# Sequence variants of a minibinder against a Clostridium DUF1659 protein

A phenylalanine, the only one in the target, lay where the two halves of the binding site met: an exposed strand edge and the nonpolar face of a helix. The target was a DUF1659 domain-containing protein from Clostridium, and the binder was an 80-residue minibinder. All structures and outcomes were computed rather than measured, with each mutation judged by how a prediction rated the interface.

Target sequence: MAITNTKNNTALVIKYTKGQNQDGSPKIQSQKFSKVSGSATDEEIYNLGIVIGSVLISEPTEIKKLDDYTLNEG

Starting binder: DEEEEEVEVKADFSNMPKQVKENAKVIKEVQKEAKKARKKGKSKKAWRKFLKKLKKKVKKYGAKALILQVLYNPAVAELQ

Backbone model:
Amino acid sequence: MAITNTKNNTALVIKYTKGQNQDGSPKIQSQKFSKVSGSATDEEIYNLGIVIGSVLISEPTEIKKLDDYTLNEG
Amino acid sequence: DEEEEEVEVKADFSNMPKQVKENAKVIKEVQKEAKKARKKGKSKKAWRKFLKKLKKKVKKYGAKALILQVLYNPAVAELQ
Repeated sequence: MAITNTKNNTALVIKYTKGQNQDGSPKIQSQKFSKVSGSATDEEIYNLGIVIGSVLISEPTEIKKLDDYTLNEG
Repeated sequence: DEEEEEVEVKADFSNMPKQVKENAKVIKEVQKEAKKARKKGKSKKAWRKFLKKLKKKVKKYGAKALILQVLYNPAVAELQ
């Protein structure tokens, strides 16, 4: 029995600071962009995150790529 | 302790990585202006004014498909 995977989606998540909590710790806003090209390279995804970050009120603190897979019996 | 809120932007951006590469010069100008605007202040009102002016400038330079998809996306704009 072989286990296979199917790539369902690639998402881009951008995190930035949007204010502070009562204790002074940062409030983090996360925007998840659910549909980006699954064939794009990490450099291309990162550069896209930087572009989107240009319109955010704070400079992004984190840019993430999320790949979603379904595991199946082959 | 850290508080995090995640909002999903459902727009299809699958062509955007290619458009970033094709519009590198305009994108550099946008980034430069965003850095300047952040130094002047981060009030929501001031930032919205900056984005409105930026939308007009980007249309003038023809890089509208990529940046305008971001700037006109209500989830992105509303979360500022």

Each design was made from the best sequence so far, the incumbent, and compared with it. Mutations always refer to the binder.

1. E5Y replaced a strand glutamate whose backbone hydrogen-bonded to target I28, Q29 and S30. The design was predicted to bind more weakly and was dropped. It could not be placed reliably on the target, so no contacts were available to explain the loss.

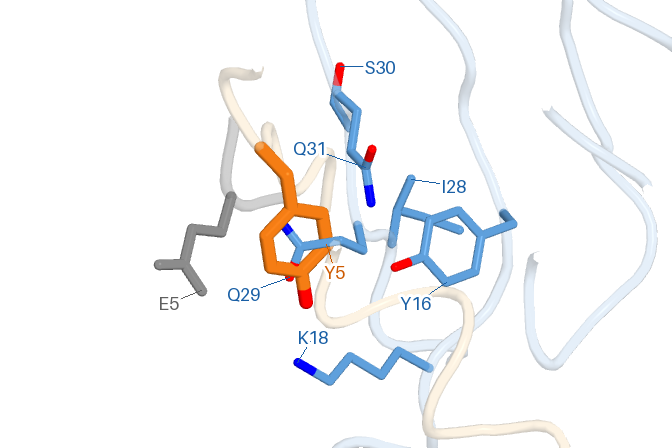
E5Y overlaid on the earlier pose, with the old side chain in gray, the new one in orange and target residues, including I28, Q29 and S30, in blue. Throughout, dashed lines are the polar contacts of just the one model drawn; the text follows the consensus of the predictions, so the two can differ.

2. S43N changed a loop serine that grazed target I57. The score was essentially unchanged, and the starting design remained the incumbent. The asparagine made no lasting target contact, suggesting a peripheral position.

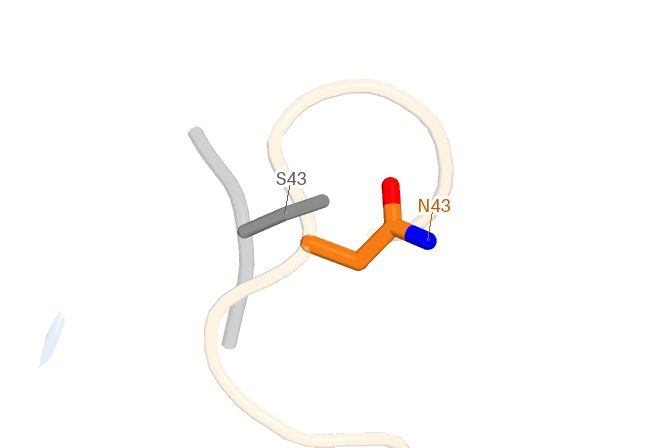
S43N, with the old binder overlaid on the new pose and no target residue near enough to draw.

3. P74A replaced a proline in the third helix that had no stable contact with the target. This design was superior by the score and became the incumbent. The alanine backbone hydrogen-bonded to target Q31, while the binder's own Q31 gained a hydrogen bond to target S54. Proline constrains the backbone and interrupts helical hydrogen bonding, so its removal may have let the helix settle against the target.

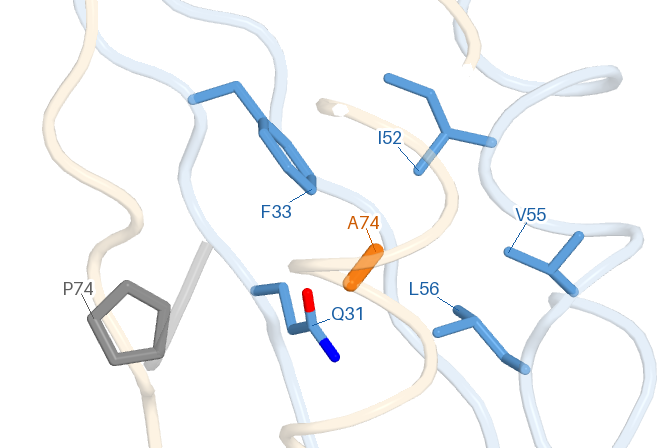
P74A near target Q31, F33 and I52, with the old binder overlaid on the new pose.

4. E6R reversed the charge of a strand residue lying against target K32. Predicted binding held level, and the mutation was not kept. The arginine still touched target K32 and hydrogen-bonded to target S30, a gain perhaps offset by the like charge of nearby target K64.

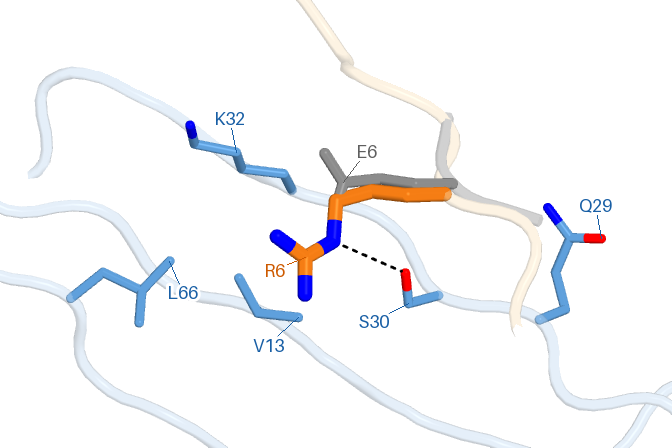
E6R beside target S30 and K32.

5. E6Q put a neutral amide at the same position, against target K32. It was expected neither to help nor to hurt, and E6 stayed. Glutamine preserved the contact, which suggested that a long side chain of any charge could serve here.

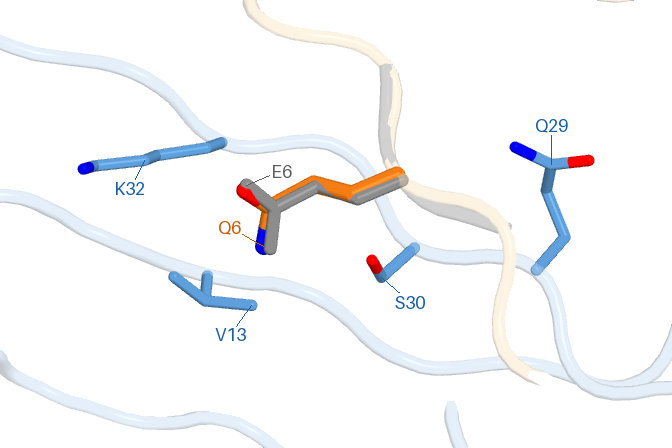
E6Q with target Q29, S30 and K32.

6. E5I returned to the glutamate whose backbone bonded to target I28, Q29 and S30. The design scored about the same as the incumbent and was set aside. Isoleucine, a good strand former, retained those bonds and added packing against target Q29. Loss of charge alone was therefore unlikely to explain the tyrosine result.

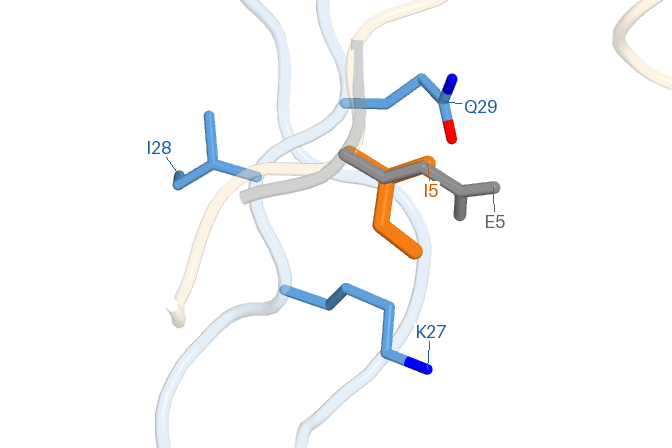
E5I beside target K27, I28 and Q29.

7. F13Y added a hydroxyl to a loop residue that rested on target F33 and V36 and shared a backbone hydrogen bond with target K35. Predicted affinity hardly moved, so F13 was retained. Tyrosine made the same contacts, which presumably depended on the ring and backbone common to both residues.

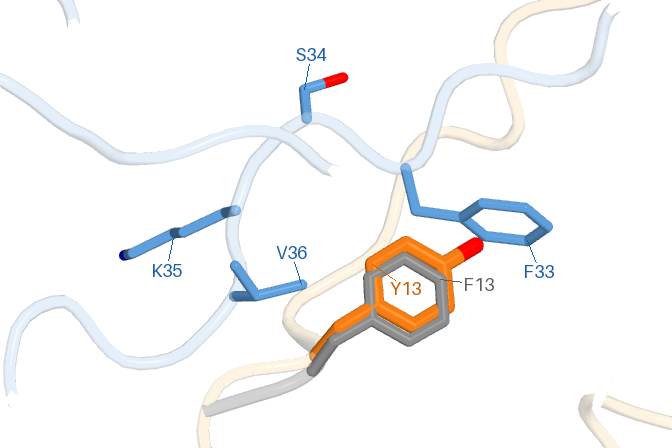
F13Y near target F33, K35 and V36.

8. E4R replaced a strand glutamate that formed a salt bridge with target K15 and touched target I28. The score showed no clear difference, and the incumbent stood. Arginine only brushed target K27 and I28, and the neighbouring backbone bonds to target I28 disappeared. This end of the strand pairing apparently contributed little.

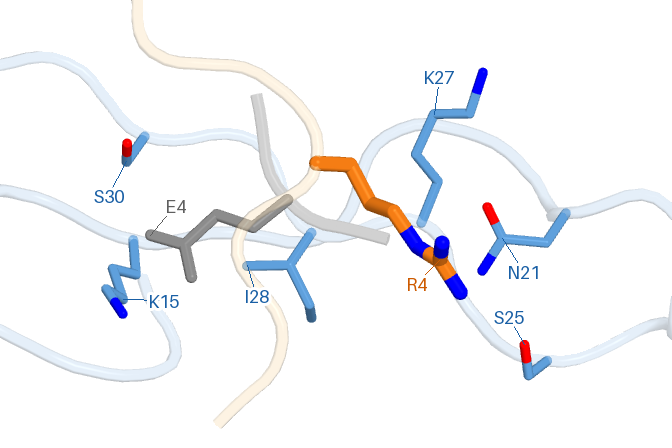
E4R with target K15, K27 and I28.

9. A74H enlarged the alanine whose backbone bonded to target Q31. The design was predicted to bind about as tightly as the incumbent, and alanine stayed. Histidine hydrogen-bonded to target Q31 and reached target F33 and I52. Since two dissimilar residues served equally, the earlier gain here probably came from losing proline.

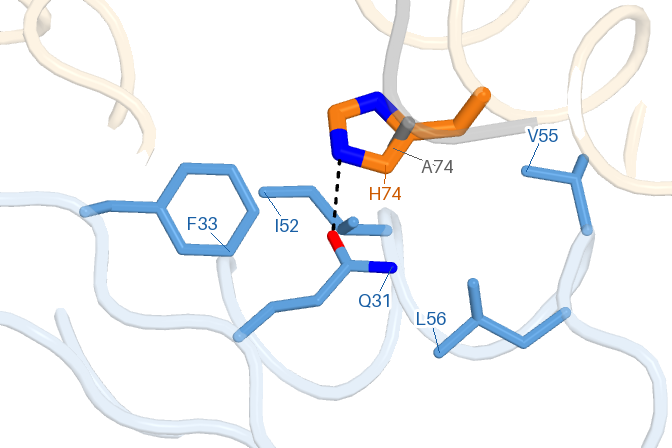
A74H near target Q31, F33 and I52.

10. V26I lengthened a first-helix residue that had no persistent target contact. The change was neutral by the score and was not adopted. Isoleucine also stayed out of the interface, the likely reason it made no difference.

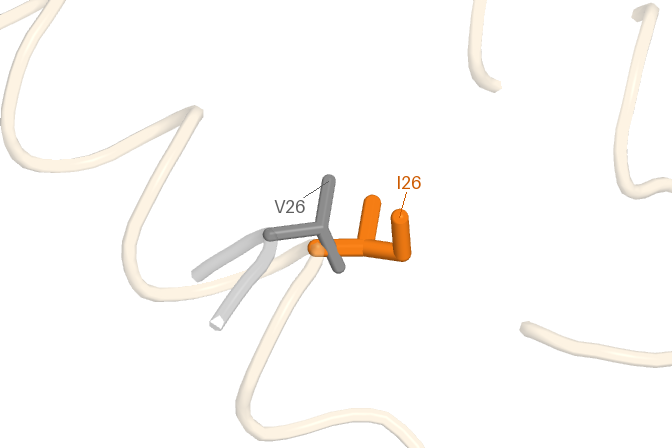
V26I, with no target residue close enough to be shown.

11. E2R and E4R together replaced two glutamates that touched target I28, the second also salt-bridged to target K15. Modelled binding was much the same, and neither mutation was kept. Neither arginine held a target contact, and the backbone bonds to target I28 were lost, again suggesting that these interactions were dispensable.

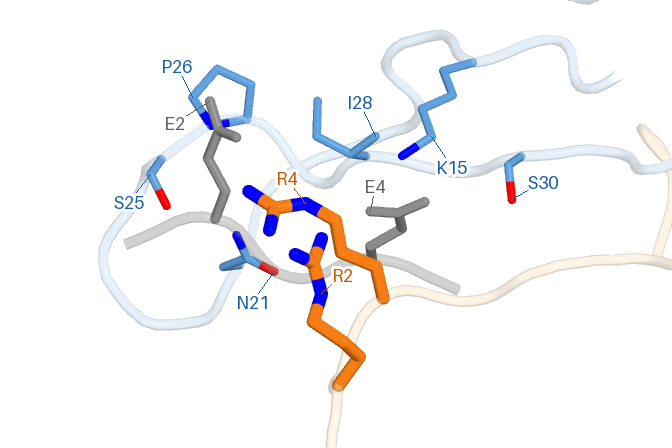
E2R and E4R with target K15, N21 and I28.

12. E4Y placed an aromatic ring where glutamate had met target K15 and I28. It left the score about where it was, and the incumbent remained. Tyrosine lay against target I28 but could form no salt bridge, a further sign that this charge pair mattered little.

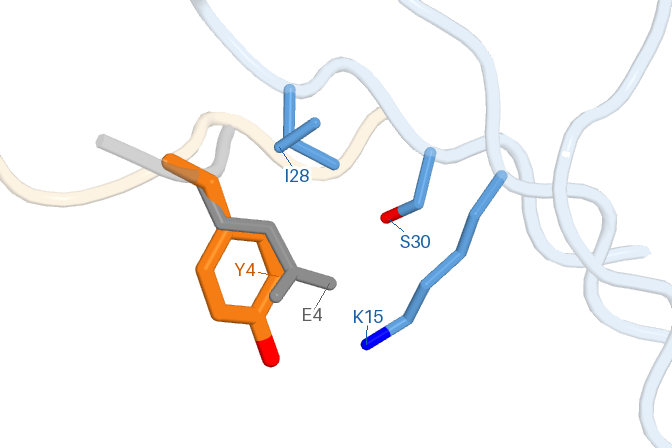
E4Y beside target K15, I28 and S30.

13. E3N and A11G changed two loop residues. The glutamate had touched target N21 and paired with the backbone of target I28, while the alanine had skimmed target K35. Tighter binding was predicted, and both mutations passed into the new incumbent. Asparagine kept the backbone pairing and hydrogen-bonded to target N21, glycine still only skimmed target K35, and binder V9 and P17 gained packing on target Q31 and L48, respectively. The new bond or a more flexible loop could have been responsible, but neither mutation was tested alone.

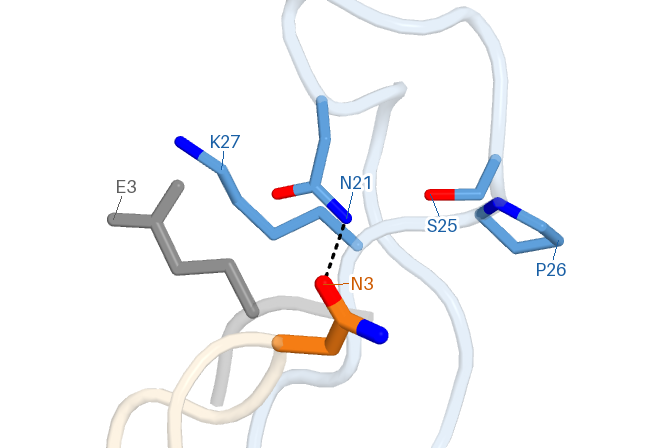
E3N near target N21, S25, P26 and K27.

14. L71Y replaced a third-helix leucine seated on target V51, I52 and V55. The design was far inferior by the score and was rejected. Tyrosine touched the same residues and hydrogen-bonded to the backbone of target V51, but binder P17 lost contact with target A40, and binder V20 with target L48. The larger, more polar side chain probably fitted this aliphatic patch poorly and disturbed packing further along the interface.

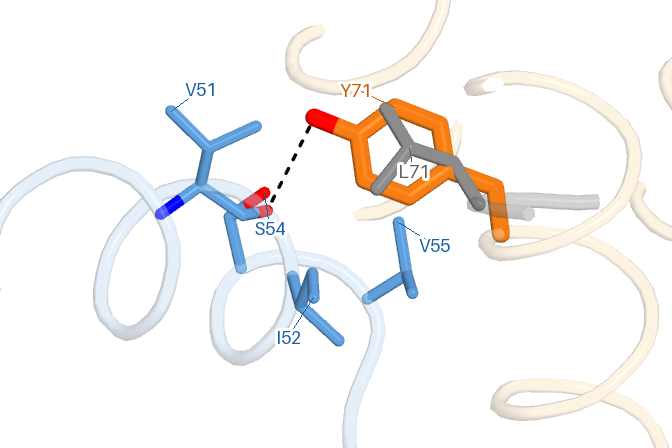
L71Y against target V51, I52, S54 and V55.

15. A75L enlarged a third-helix alanine that touched target V55. The design was predicted to bind more tightly and took over as the incumbent. Leucine met target I57 instead, binder K42 also reached that residue, and binder F13 regained contact with target V36. Added nonpolar coverage of the target loop may have helped, although several contacts shifted at once.

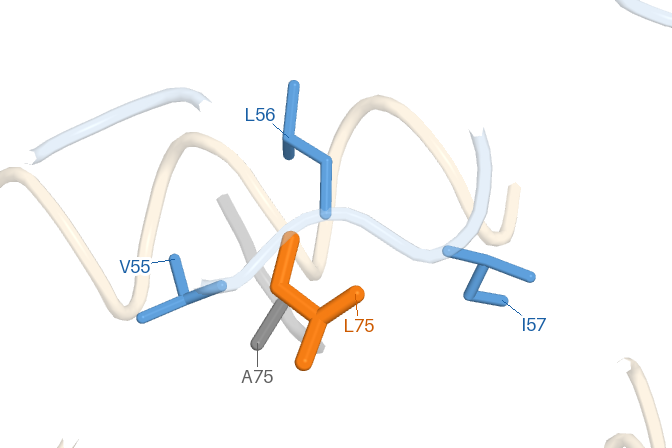
A75L beside target V55, L56 and I57.

16. L79T changed a leucine near the end of the third helix that lay against target I57. The mutation was expected to hurt binding and was discarded. Threonine made only glancing contact with target K18, while binder L75 lost target I57 and binder W47 lost target L56. A shorter, polar residue less suited to a helix plausibly loosened this whole region.

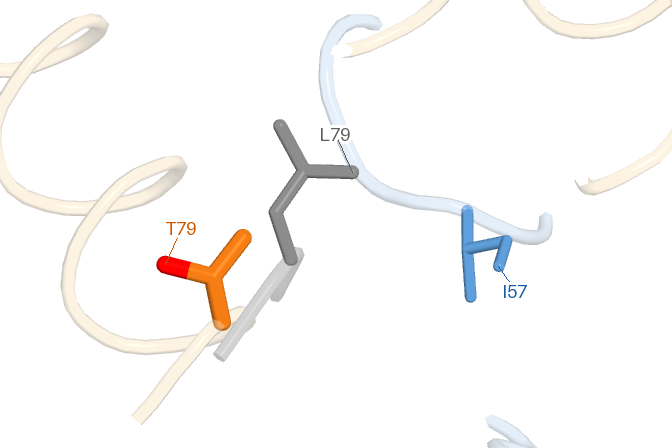
L79T with target I57.

17. E78D shortened a third-helix glutamate that contacted target Y16, L56 and I57 and hydrogen-bonded to target K18, I57 and S58. Predicted binding was about equal, and E78 was kept. Aspartate gained a hydrogen bond to target Y16 and a salt bridge to target K18, while binder K42, L75 and L79 all lost their packing on target I57. Either the polar gains compensated, or that packing mattered less than the preceding designs implied.

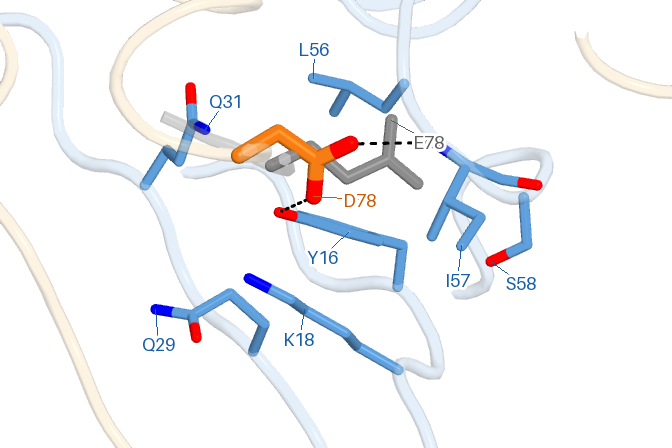
E78D among target Y16, K18, L56, I57 and S58.

The best sequence overall was design 15, which carried E3N, A11G, P74A and A75L. It was predicted to bind far more tightly than the starting design, and its interface was modelled with confidence.

Final binder: DENEEEVEVKGDFSNMPKQVKENAKVIKEVQKEAKKARKKGKSKKAWRKFLKKLKKKVKKYGAKALILQVLYNALVAELQ

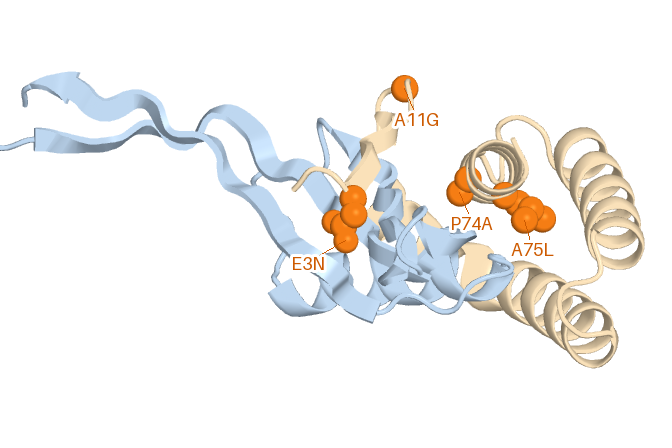
The final complex, with the target in pale blue, the binder in pale orange and the side chains that differ from the start as orange spheres.

The predictions favored a binder that paired with the target's strand and covered the adjoining nonpolar surface. Binder positions 3, 5, 7 and 9 bonded through their backbones to target I28, S30 and K32. Charge mattered little at binder positions 2, 4 and 6, and position 5 accepted glutamate or isoleucine. Asparagine at 3 and glycine at 11 were favored as a pair. Either phenylalanine or tyrosine at 13 covered target F33 and V36.

On the helical side, binder M16, P17, V20, W47, V70 and L71 supplied nonpolar contacts across target L48, V51, I52 and V55, although of these only position 71 was varied. The predictions preferred leucine at binder positions 71, 75 and 79, and alanine or histidine at 74, while either acidic residue served at 78. The choices they disfavored were tyrosine at 5, proline at 74, threonine at 79 and, most strongly, tyrosine at 71.